# Antibody substitutions at the surface of a cupin domain

The surface this antibody Fv covers on its target, a cupin domain-containing protein from Aquificota, combines β-strands with neighbouring loops. All structures and effects described here are unverified predictions from a computational model, not measurements.

Target sequence: MIIKPDITKFSDEKVLTELIISVNEFRLVHFYLKTGQKVNLHASKSHVLTTVLVGKGKFFIDNEENFEILNTGQSIYYKPQQPHGFEALEDMIVQAIISPNPQQKLSL

Starting binder: VH: QVQLVQSGAEVKKPGSSVKVSCKASGGTFSNFNQNWVRQAPGQGLEWMGGIMVKYDIKNYAQKFQGRVTITADKSTSTAYMELSSLRSEDTAVYYCARNGDPDDPLSHYLAVWGQGTTVTVSS VL: QSVLTQPPSASGTPGQRVTISCSGSSSNIEMNDVNWYQQLPGTAPKLLIYDNNKRPSGVPDRFSGSKSGTSASLAISGLQSEDEADYYCAAVEEISGTTVFGGGIKLTVL

Predicted complex (target, then binder):
């Protein structure tokens, strides 16, 4: 499976999401942010790896005052339970890999 | 057994503010994901906002952004919701509710609900 | 207009199976767990189903939940008169970290 972002898939009204892969071991999501759009601060039980596929943004660490600026090709890792979020400084596509899949709970 | 007890009913004039309290007993308060949900007469449930106490993360529904403030006081195990610039359409029952697992601050399902606080906005 | 869409009403007769639907989007139902709440007349809501298909202690096994794509369903088998209530689906909105409810569905037991 070849994974490519759709560079036309932005919305002026809201951040768009696309669920690309969802298996028990991880999920892979694409986020499409126009300049100034934001994914709010939140936390996950899972490991979160985000990569800027296109563009540039602020990547929040624990709170909105503490951030790194990432460019295309750069990634940031968030530990389990670490608050995180991001804001587009340019039209930006973010790939998030979240492991294990926080939604896929095995019933045994 | 975790319980949520809310402050009493209030009658307010348009343009004023209301602050509703929600006192928790049982469980570890810092692990609460406290939420506020309102219900206007004859209407459905409407989420207003919440606070993840452990992380001090506050999120508000866009409709209420700028008018609602949600806070928590760990020393008294009490959450608060303040709604300002009240209008007649803010007449509703206001519920506090919290996550199901007192040891998991990332849980989002609302297992424990307060009794509700009726707020009436009339001139 | 609620972010999650539910039909406004449903009905059934005692002993039958009723299925209640809830429609959303990729950023809520597809990516996040769905919870269901029951509200009896004049009472606070009560958690009925959490994490798509799990029942809290005290909820009978005739209540079941499922999810596929951007849609979720609540099924009630062996319908009883006390099941007459309003039913709400809910999910987290991934982008904003907020919670969204369905508009609610009034279930009538005939």
């Amino acid at each position: 499976m070849i994974i490519k972002p759709d560079i036309t898939k932005f919305s002026d009204e809201k951040v768009l999401t696309e669920l690309i892969i969802s298996v028990n071991e991880f999920r892979l999501v694409h986020f499409y942010l126009k300049t100034g759009q934001k994914v709010n601060l939140h936390a996950s039980k899972s490991h979160v790896l985000t990569t800027v596929l296109v563009g540039k943004g602020k990547f929040f660490i624990d709170n909105e005052e503490n951030f790194e600026i990432l460019n295309t090709g750069q990634s940031i890792y968030y530990k389990p339970q670490q608050p995180h979020g991001f804001e587009a400084l340019e039209d930006m596509i973010v790939q998030a890999i979240i492991s294990p899949n926080p939604q896929q709970k095995l019933s045994l | 057994q975790v319980q949520l007890v809310q402050s009493g009913a209030e009658v307010k004039k348009p343009g004023s503010s209301v602050k509703v309290s929600c006192k928790a007993s049982g469980g570890t308060f810092s692990n609460f994901n406290q939420n506020w949900v309102r219900q206007a007469p004859g209407q459905g449930l409407e989420w207003m906002g919440g606070i993840m106490v452990k992380y001090d993360i506050k999120n508000y529904a866009q409709k209420f952004q700028g008018r609602v403030t949600i806070t928590a006081d760990k020393s008294t195990s009490t959450a608060y919701m303040e709604l300002s610039s009240l209008r007649s359409e803010d007449t509703a029952v206001y519920y506090c509710a919290r996550n199901g697992d007192p040891d998991d601050p990332l849980s989002h399902y609302l297992a424990v609900w307060g009794q509700g606080t009726t707020v009436t906005v009339s001139s | 207009q609620s972010v999650l869409t539910q039909p406004p009403s449903a009905s059934g007769t005692p002993g039958q199976r009723v299925t209640i639907s809830c429609s959303g989007s990729s950023s809520n139902i597809e990516m996040n767990d769905v919870n269901w709440y029951q509200q009896l007349p004049g009472t606070a809501p009560k958690l009925l189903i959490y994490d798509n298909n799990k029942r809290p202690s005290g909820v009978p096994d005739r209540f079941s939940g499922s999810k596929s794509g951007t849609s979720a369903s609540l099924a009630i088998s062996g319908l009883q008169s006390e099941d007459e209530a309003d039913y709400y689906c809910a999910a987290v909105e991934e982008i904003s970290g907020t919670t969204v409810f369905g508009g609610g569905i009034k279930l009538t037991v005939l």

Residues are numbered sequentially along each chain, not by an antibody scheme. Each step is compared with the parent sequence, meaning the best design so far.

## The light-chain loops

Q: Suppose light-chain I95Y were introduced into CDR-L3. What would happen to binding?

A: Probably little change, and the parent sequence stays. Ile95 rests against target Val15 and Thr17, with a backbone hydrogen bond to target Asn40. The larger tyrosine lies against target Lys14 and Val15 instead. The Asn40 bond disappears, as does one between light-chain Ser26 and target Thr17, so the new packing may offset those losses.

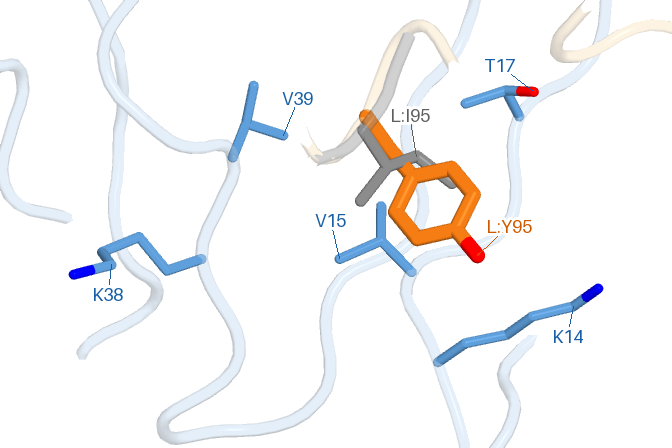
Light-chain I95Y, with the old side chain gray, the new one orange, and target Lys14, Val15, Thr17, Lys38 and Val39 blue. The close-ups each come from a single predicted structure, whose polar contacts are dashed; the text counts only contacts that most of the models share.

Q: Could you help me understand how light-chain M31L and I95Y together affect recognition?

A: Predicted recognition looks essentially the same, so neither is kept. In CDR-L1, Leu31 preserves methionine's contact with target Leu19 and its backbone bond to target Arg27, but loses target Val29. Tyr95 only grazes target Phe31, Val39 and Asn40.

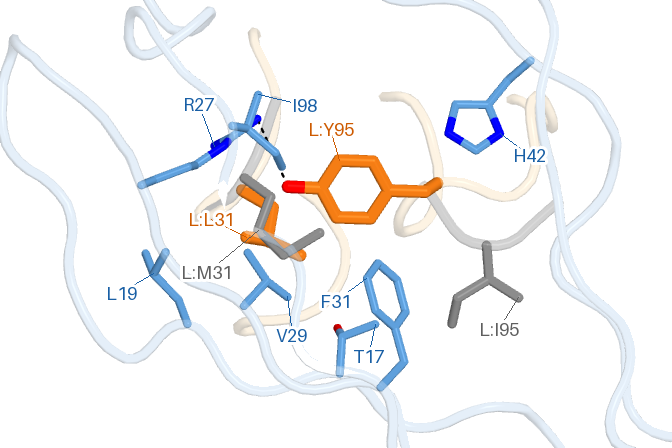
Light-chain M31L and I95Y with target Leu19, Arg27, Val29, Phe31 and His42.

Q: Does light-chain V92Y, in CDR-L3, make this binder stickier?

A: Yes, it is predicted to be stickier, and V92Y joins the parent sequence. Valine makes no lasting target contact, and tyrosine merely brushes target His42. Elsewhere, light-chain Lys54 gains a hydrogen bond to target Gln104, while light-chain Glu94 leaves target Phe31. These contacts do not clearly explain the gain; the larger ring may help support the loop.

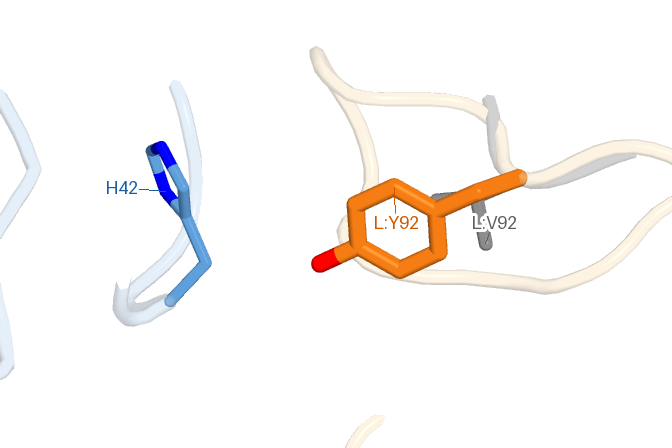
Light-chain V92Y with target His42.

## CDR-H2 and the target loops

Q: How does heavy-chain N59L alter the way the binder recognises the target?

A: Modelled recognition worsens, so Asn59 stays. Asparagine lightly touches target Asn40 and Leu41, whereas leucine skims only the latter. New contacts from light-chain Ser27 to target Thr17 and from light-chain Asp33 to target Gln103 do not compensate. A polar amide may suit this loop edge because, unlike leucine, it can hydrogen-bond to exposed backbone.

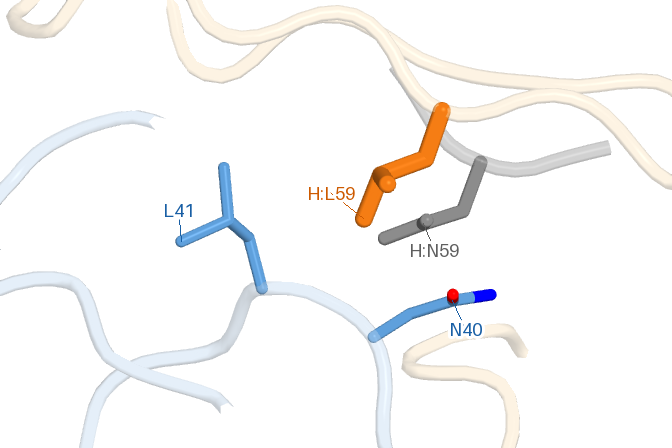
Heavy-chain N59L with target Asn40 and Leu41.

Q: Suppose heavy-chain I57P were introduced. What would happen to binding?

A: It would probably weaken, so Ile57 remains. Both residues pack against target Leu41 and Pro83. Heavy-chain Met52 gains contact with target His42 and Pro83, and light-chain Tyr92 with that same histidine, but heavy-chain Leu106 loses target Lys45. Local contacts offer no clear explanation, though proline's constrained backbone may shift the overall fit.

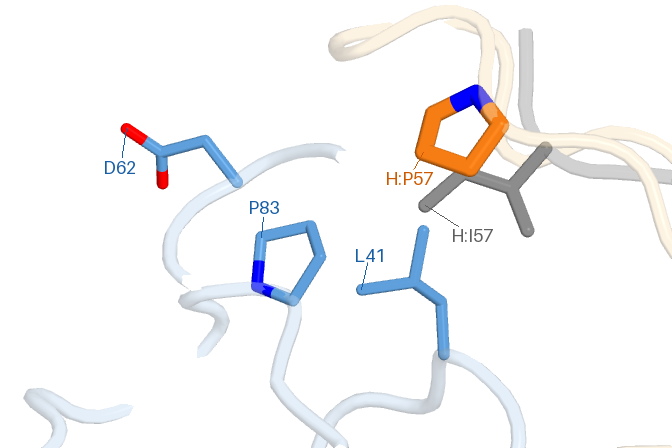
Heavy-chain I57P with target Leu41, Asp62 and Pro83.

## CDR-L1 and CDR-L3 along the strands

Q: I wonder what light-chain M31L and S96G together do to recognition. Can you explain?

A: Predicted recognition improves, and both enter the parent sequence. Met31 here contacts target Thr17 and Val29; branched Leu31 adds packing against target Leu19 and Arg27 and keeps the backbone bond to that arginine. Gly96 retains serine's bond to target Asn40, which needs only backbone. Light-chain Ser27 gains a backbone bond to target Thr17, while light-chain Lys54 releases target Gln104. Broader hydrophobic packing or glycine's flexibility could help, but neither substitution is tested alone.

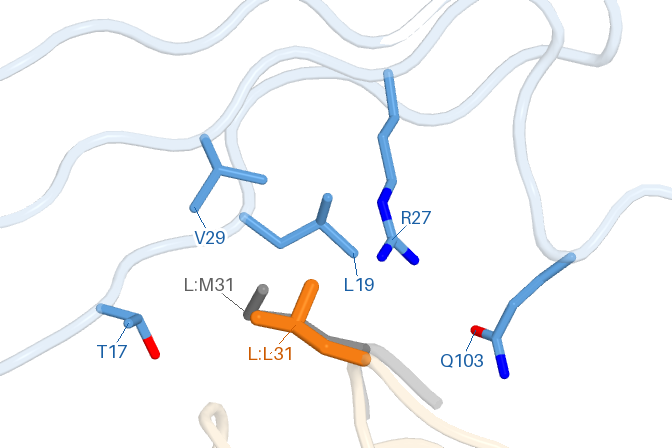
Light-chain M31L with target Thr17, Leu19, Arg27, Val29 and Gln103.

Q: Does light-chain I95Y make this parent sequence stickier?

A: No, it is modelled as about equally sticky, and Ile95 stays. Isoleucine contacts target Val15, Thr17 and Phe31. Tyrosine lies against target Phe31, Val39 and His42 and hydrogen-bonds to target Arg27, while the backbone bond to target Asn40 survives. It seems to exchange one useful patch for another.

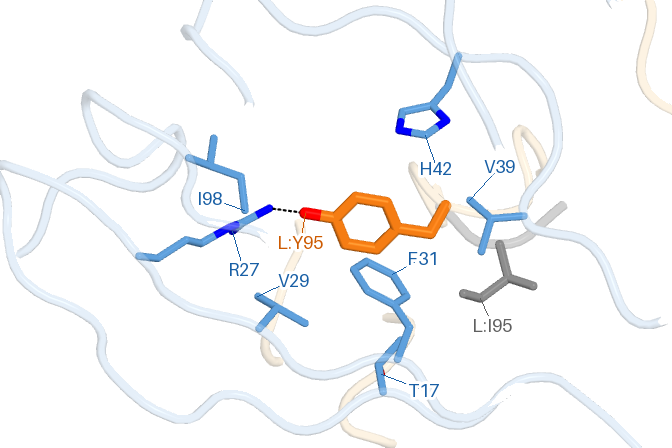
Light-chain I95Y with target Thr17, Arg27, Phe31, Val39 and His42.

## Contacts across both chains

Q: How do heavy-chain L106S and light-chain D33N and I95F alter recognition?

A: Recognition is predicted to worsen, and none is kept. In CDR-H3, Leu106 spans target Ala43, Ser44 and Lys45, but the small serine reaches only the middle residue. Asn33 loses aspartate's hydrogen bond to target Gln103, and Phe95 trades target Thr17 and Phe31 for Lys14. The salt bridge from heavy-chain Asp104 to target Lys45 also breaks. Any of these losses could contribute.

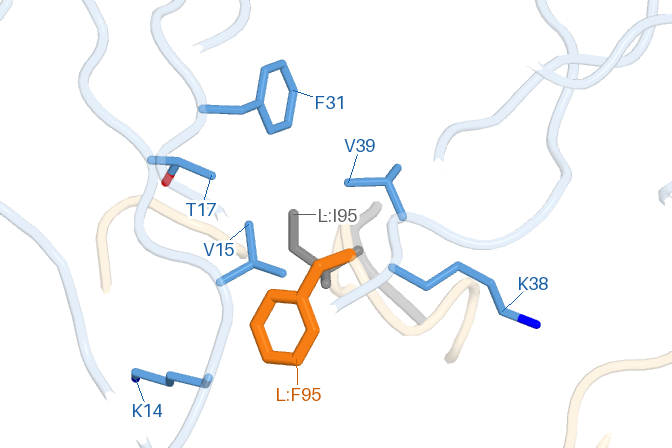
Light-chain I95F with target Lys14, Val15, Thr17 and Phe31.

Q: Suppose light-chain N32F, D33F and E94Y were introduced together. What would happen to binding?

A: It would probably weaken, so the parent sequence stands. Both phenylalanines stay near target Gln103 but lose their predecessors' hydrogen bonds to it. Tyr94 gives up glutamate's bond to target His42 for one to target Arg27, and adds packing against target Phe31 and Val39. Meanwhile, heavy-chain Asp104 and Leu106 both release target Lys45. The extra aromatic contact apparently cannot repay these losses.

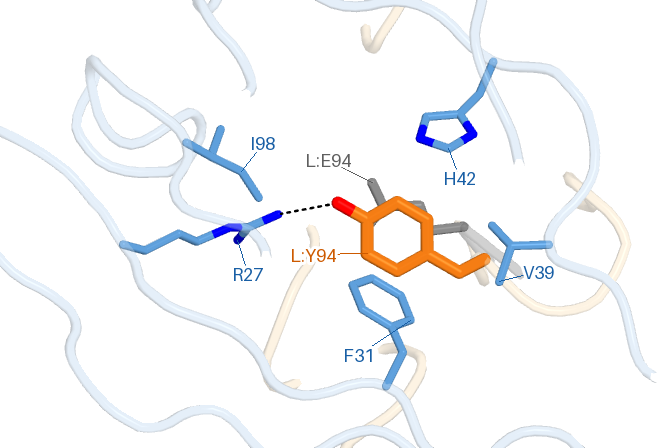
Light-chain E94Y with target Arg27, Phe31, Val39, His42 and Ile98.

Q: Could you help me understand the effect of light-chain L31N and G96P on recognition?

A: Predicted recognition suffers greatly, and both are dropped. The variant cannot be placed reliably on the target, so its contacts are unknown. Polar asparagine may suit target Leu19 and Val29 poorly, and proline may distort the backbone that bonds to target Asn40.

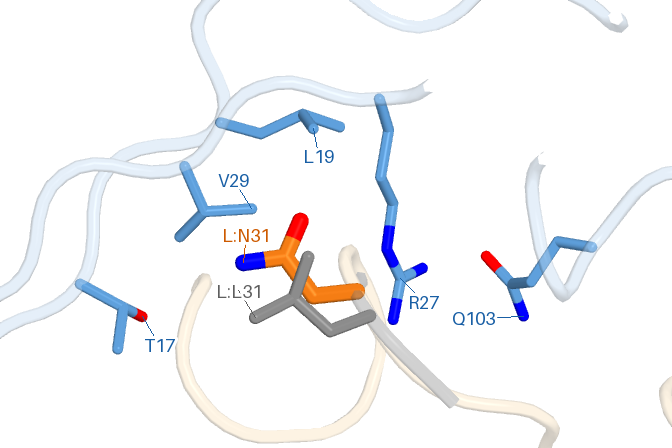
Light-chain L31N, laid onto the parent sequence's pose, with target Thr17, Leu19, Arg27 and Val29.

Q: Do light-chain L31P and D51T make the binder stickier?

A: No, it is expected to be far less sticky, and neither is kept. Again, no dependable binding arrangement emerges. Proline could disrupt both Leu31's hydrophobic packing and its backbone bond to target Arg27. Asp51, in CDR-L2, has no persistent target contact, but replacing it could matter indirectly.

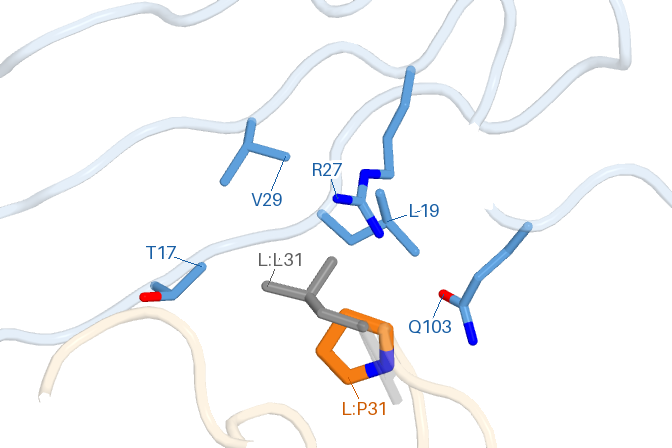
Light-chain L31P with target Thr17, Leu19, Arg27 and Val29.

Q: How do heavy-chain N59F and D104E, with light-chain D33H, alter recognition?

A: Modelled recognition worsens sharply, leaving the parent sequence unchanged. Phe59 packs against target Leu41 and His42 but loses the hydrogen bond Asn59 now makes to that leucine's backbone. His33 likewise replaces a bond to target Gln103 with packing, while Glu104 keeps the salt bridge to target Lys45. Despite new contacts elsewhere, heavy-chain Tyr55, Ile57 and Leu106 each lose a packing partner, suggesting that the added bulk unsettles the fit.

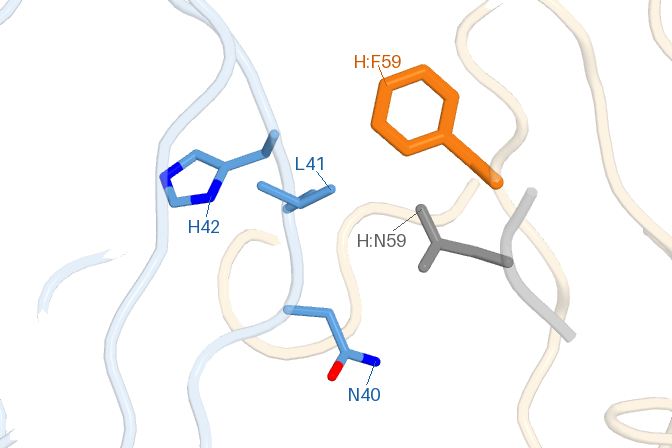
Heavy-chain N59F with target Asn40, Leu41 and His42.

Q: Suppose heavy-chain Y55A and light-chain E94D and G96R were introduced. What would happen to binding?

A: It would probably weaken greatly, so none is kept. Alanine loses Tyr55's hydrogen bond to target Gln81 and most of its contact with target Pro83. The shorter Asp94 leaves target His42 for a salt bridge with target Arg27, and Arg96 keeps the backbone bond to target Asn40. Losing the tyrosine ring is a plausible cause, but it is not isolated.

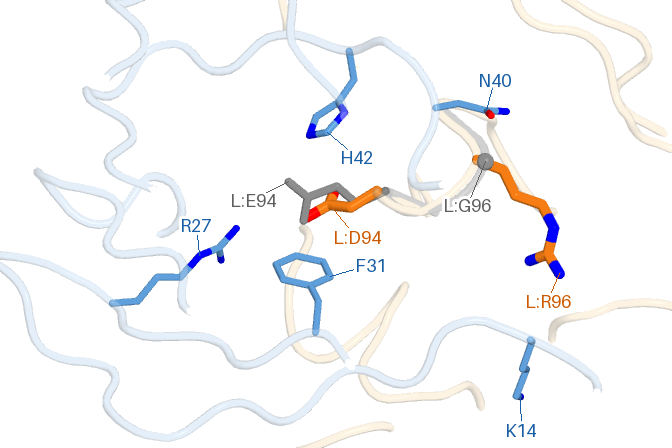
Light-chain E94D and G96R with target Lys14, Arg27, Phe31, Asn40 and His42.

Q: Can you explain how heavy-chain Q34I with light-chain L31M and I95Y affects recognition?

A: Predicted recognition improves, and all three are carried forward. Neither glutamine nor isoleucine at position 34, in CDR-H1, steadily touches the target. Met31 keeps target Leu19 and Arg27 but loses Thr17 and Val29. Tyr95 bonds to target Arg27 and packs against target Phe31 and His42, giving up isoleucine's contacts with target Val15, Thr17 and Asn40. Light-chain Ser26 and Ser27 also lose their bonds to target Thr17. The contacts alone do not explain the gain; Ile34 might improve packing within the antibody, but no single substitution can be credited.

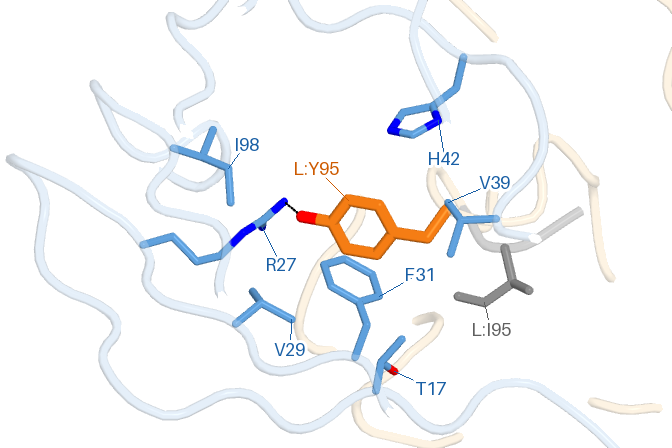
Light-chain I95Y with target Thr17, Arg27, Val29, Phe31 and His42.

## The whole interface

The best design overall is predicted to bind far better than the start, with a confidently modelled interface. It carries heavy-chain Q34I and light-chain V92Y, I95Y and S96G.

Final binder: VH: QVQLVQSGAEVKKPGSSVKVSCKASGGTFSNFNINWVRQAPGQGLEWMGGIMVKYDIKNYAQKFQGRVTITADKSTSTAYMELSSLRSEDTAVYYCARNGDPDDPLSHYLAVWGQGTTVTVSS VL: QSVLTQPPSASGTPGQRVTISCSGSSSNIEMNDVNWYQQLPGTAPKLLIYDNNKRPSGVPDRFSGSKSGTSASLAISGLQSEDEADYYCAAYEEYGGTTVFGGGIKLTVL

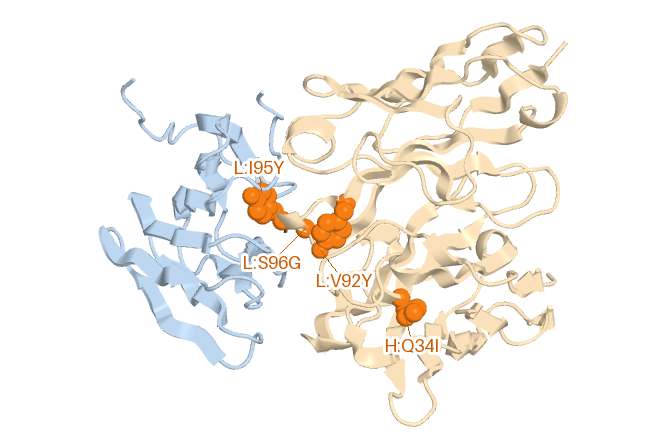
The final complex, with the target pale blue, the binder pale orange, and side chains that differ from the start as orange spheres.

Along the target's strands, the predictions favor hydrophobic methionine or leucine at light-chain 31, against target Leu19 and Arg27. Isoleucine or tyrosine at light-chain 95 can cover target Phe31, while light-chain Glu94 reaches target Arg27 and His42. Tyrosine is favored at light-chain 92 despite little direct contact, and glycine at light-chain 96 suffices for the backbone bond to target Asn40.

On the target's loops, the favored designs keep heavy-chain Tyr55, Ile57 and Leu106 for packing against target Pro83, Leu41 and Ala43 through Lys45. They also keep polar partners: heavy-chain Asn59 for the backbone of target Leu41, heavy-chain Asp104 for target Lys45, and light-chain Asp33 for target Gln103.

The predictions disfavor proline at heavy-chain 57 and leucine at heavy-chain 59. Less certainly, because these changes come in combinations, they argue against shrinking heavy-chain Tyr55 or Leu106, placing asparagine or proline at light-chain 31, placing proline or arginine at light-chain 96, and trading the hydrogen bonds to the target's loops for aromatic bulk.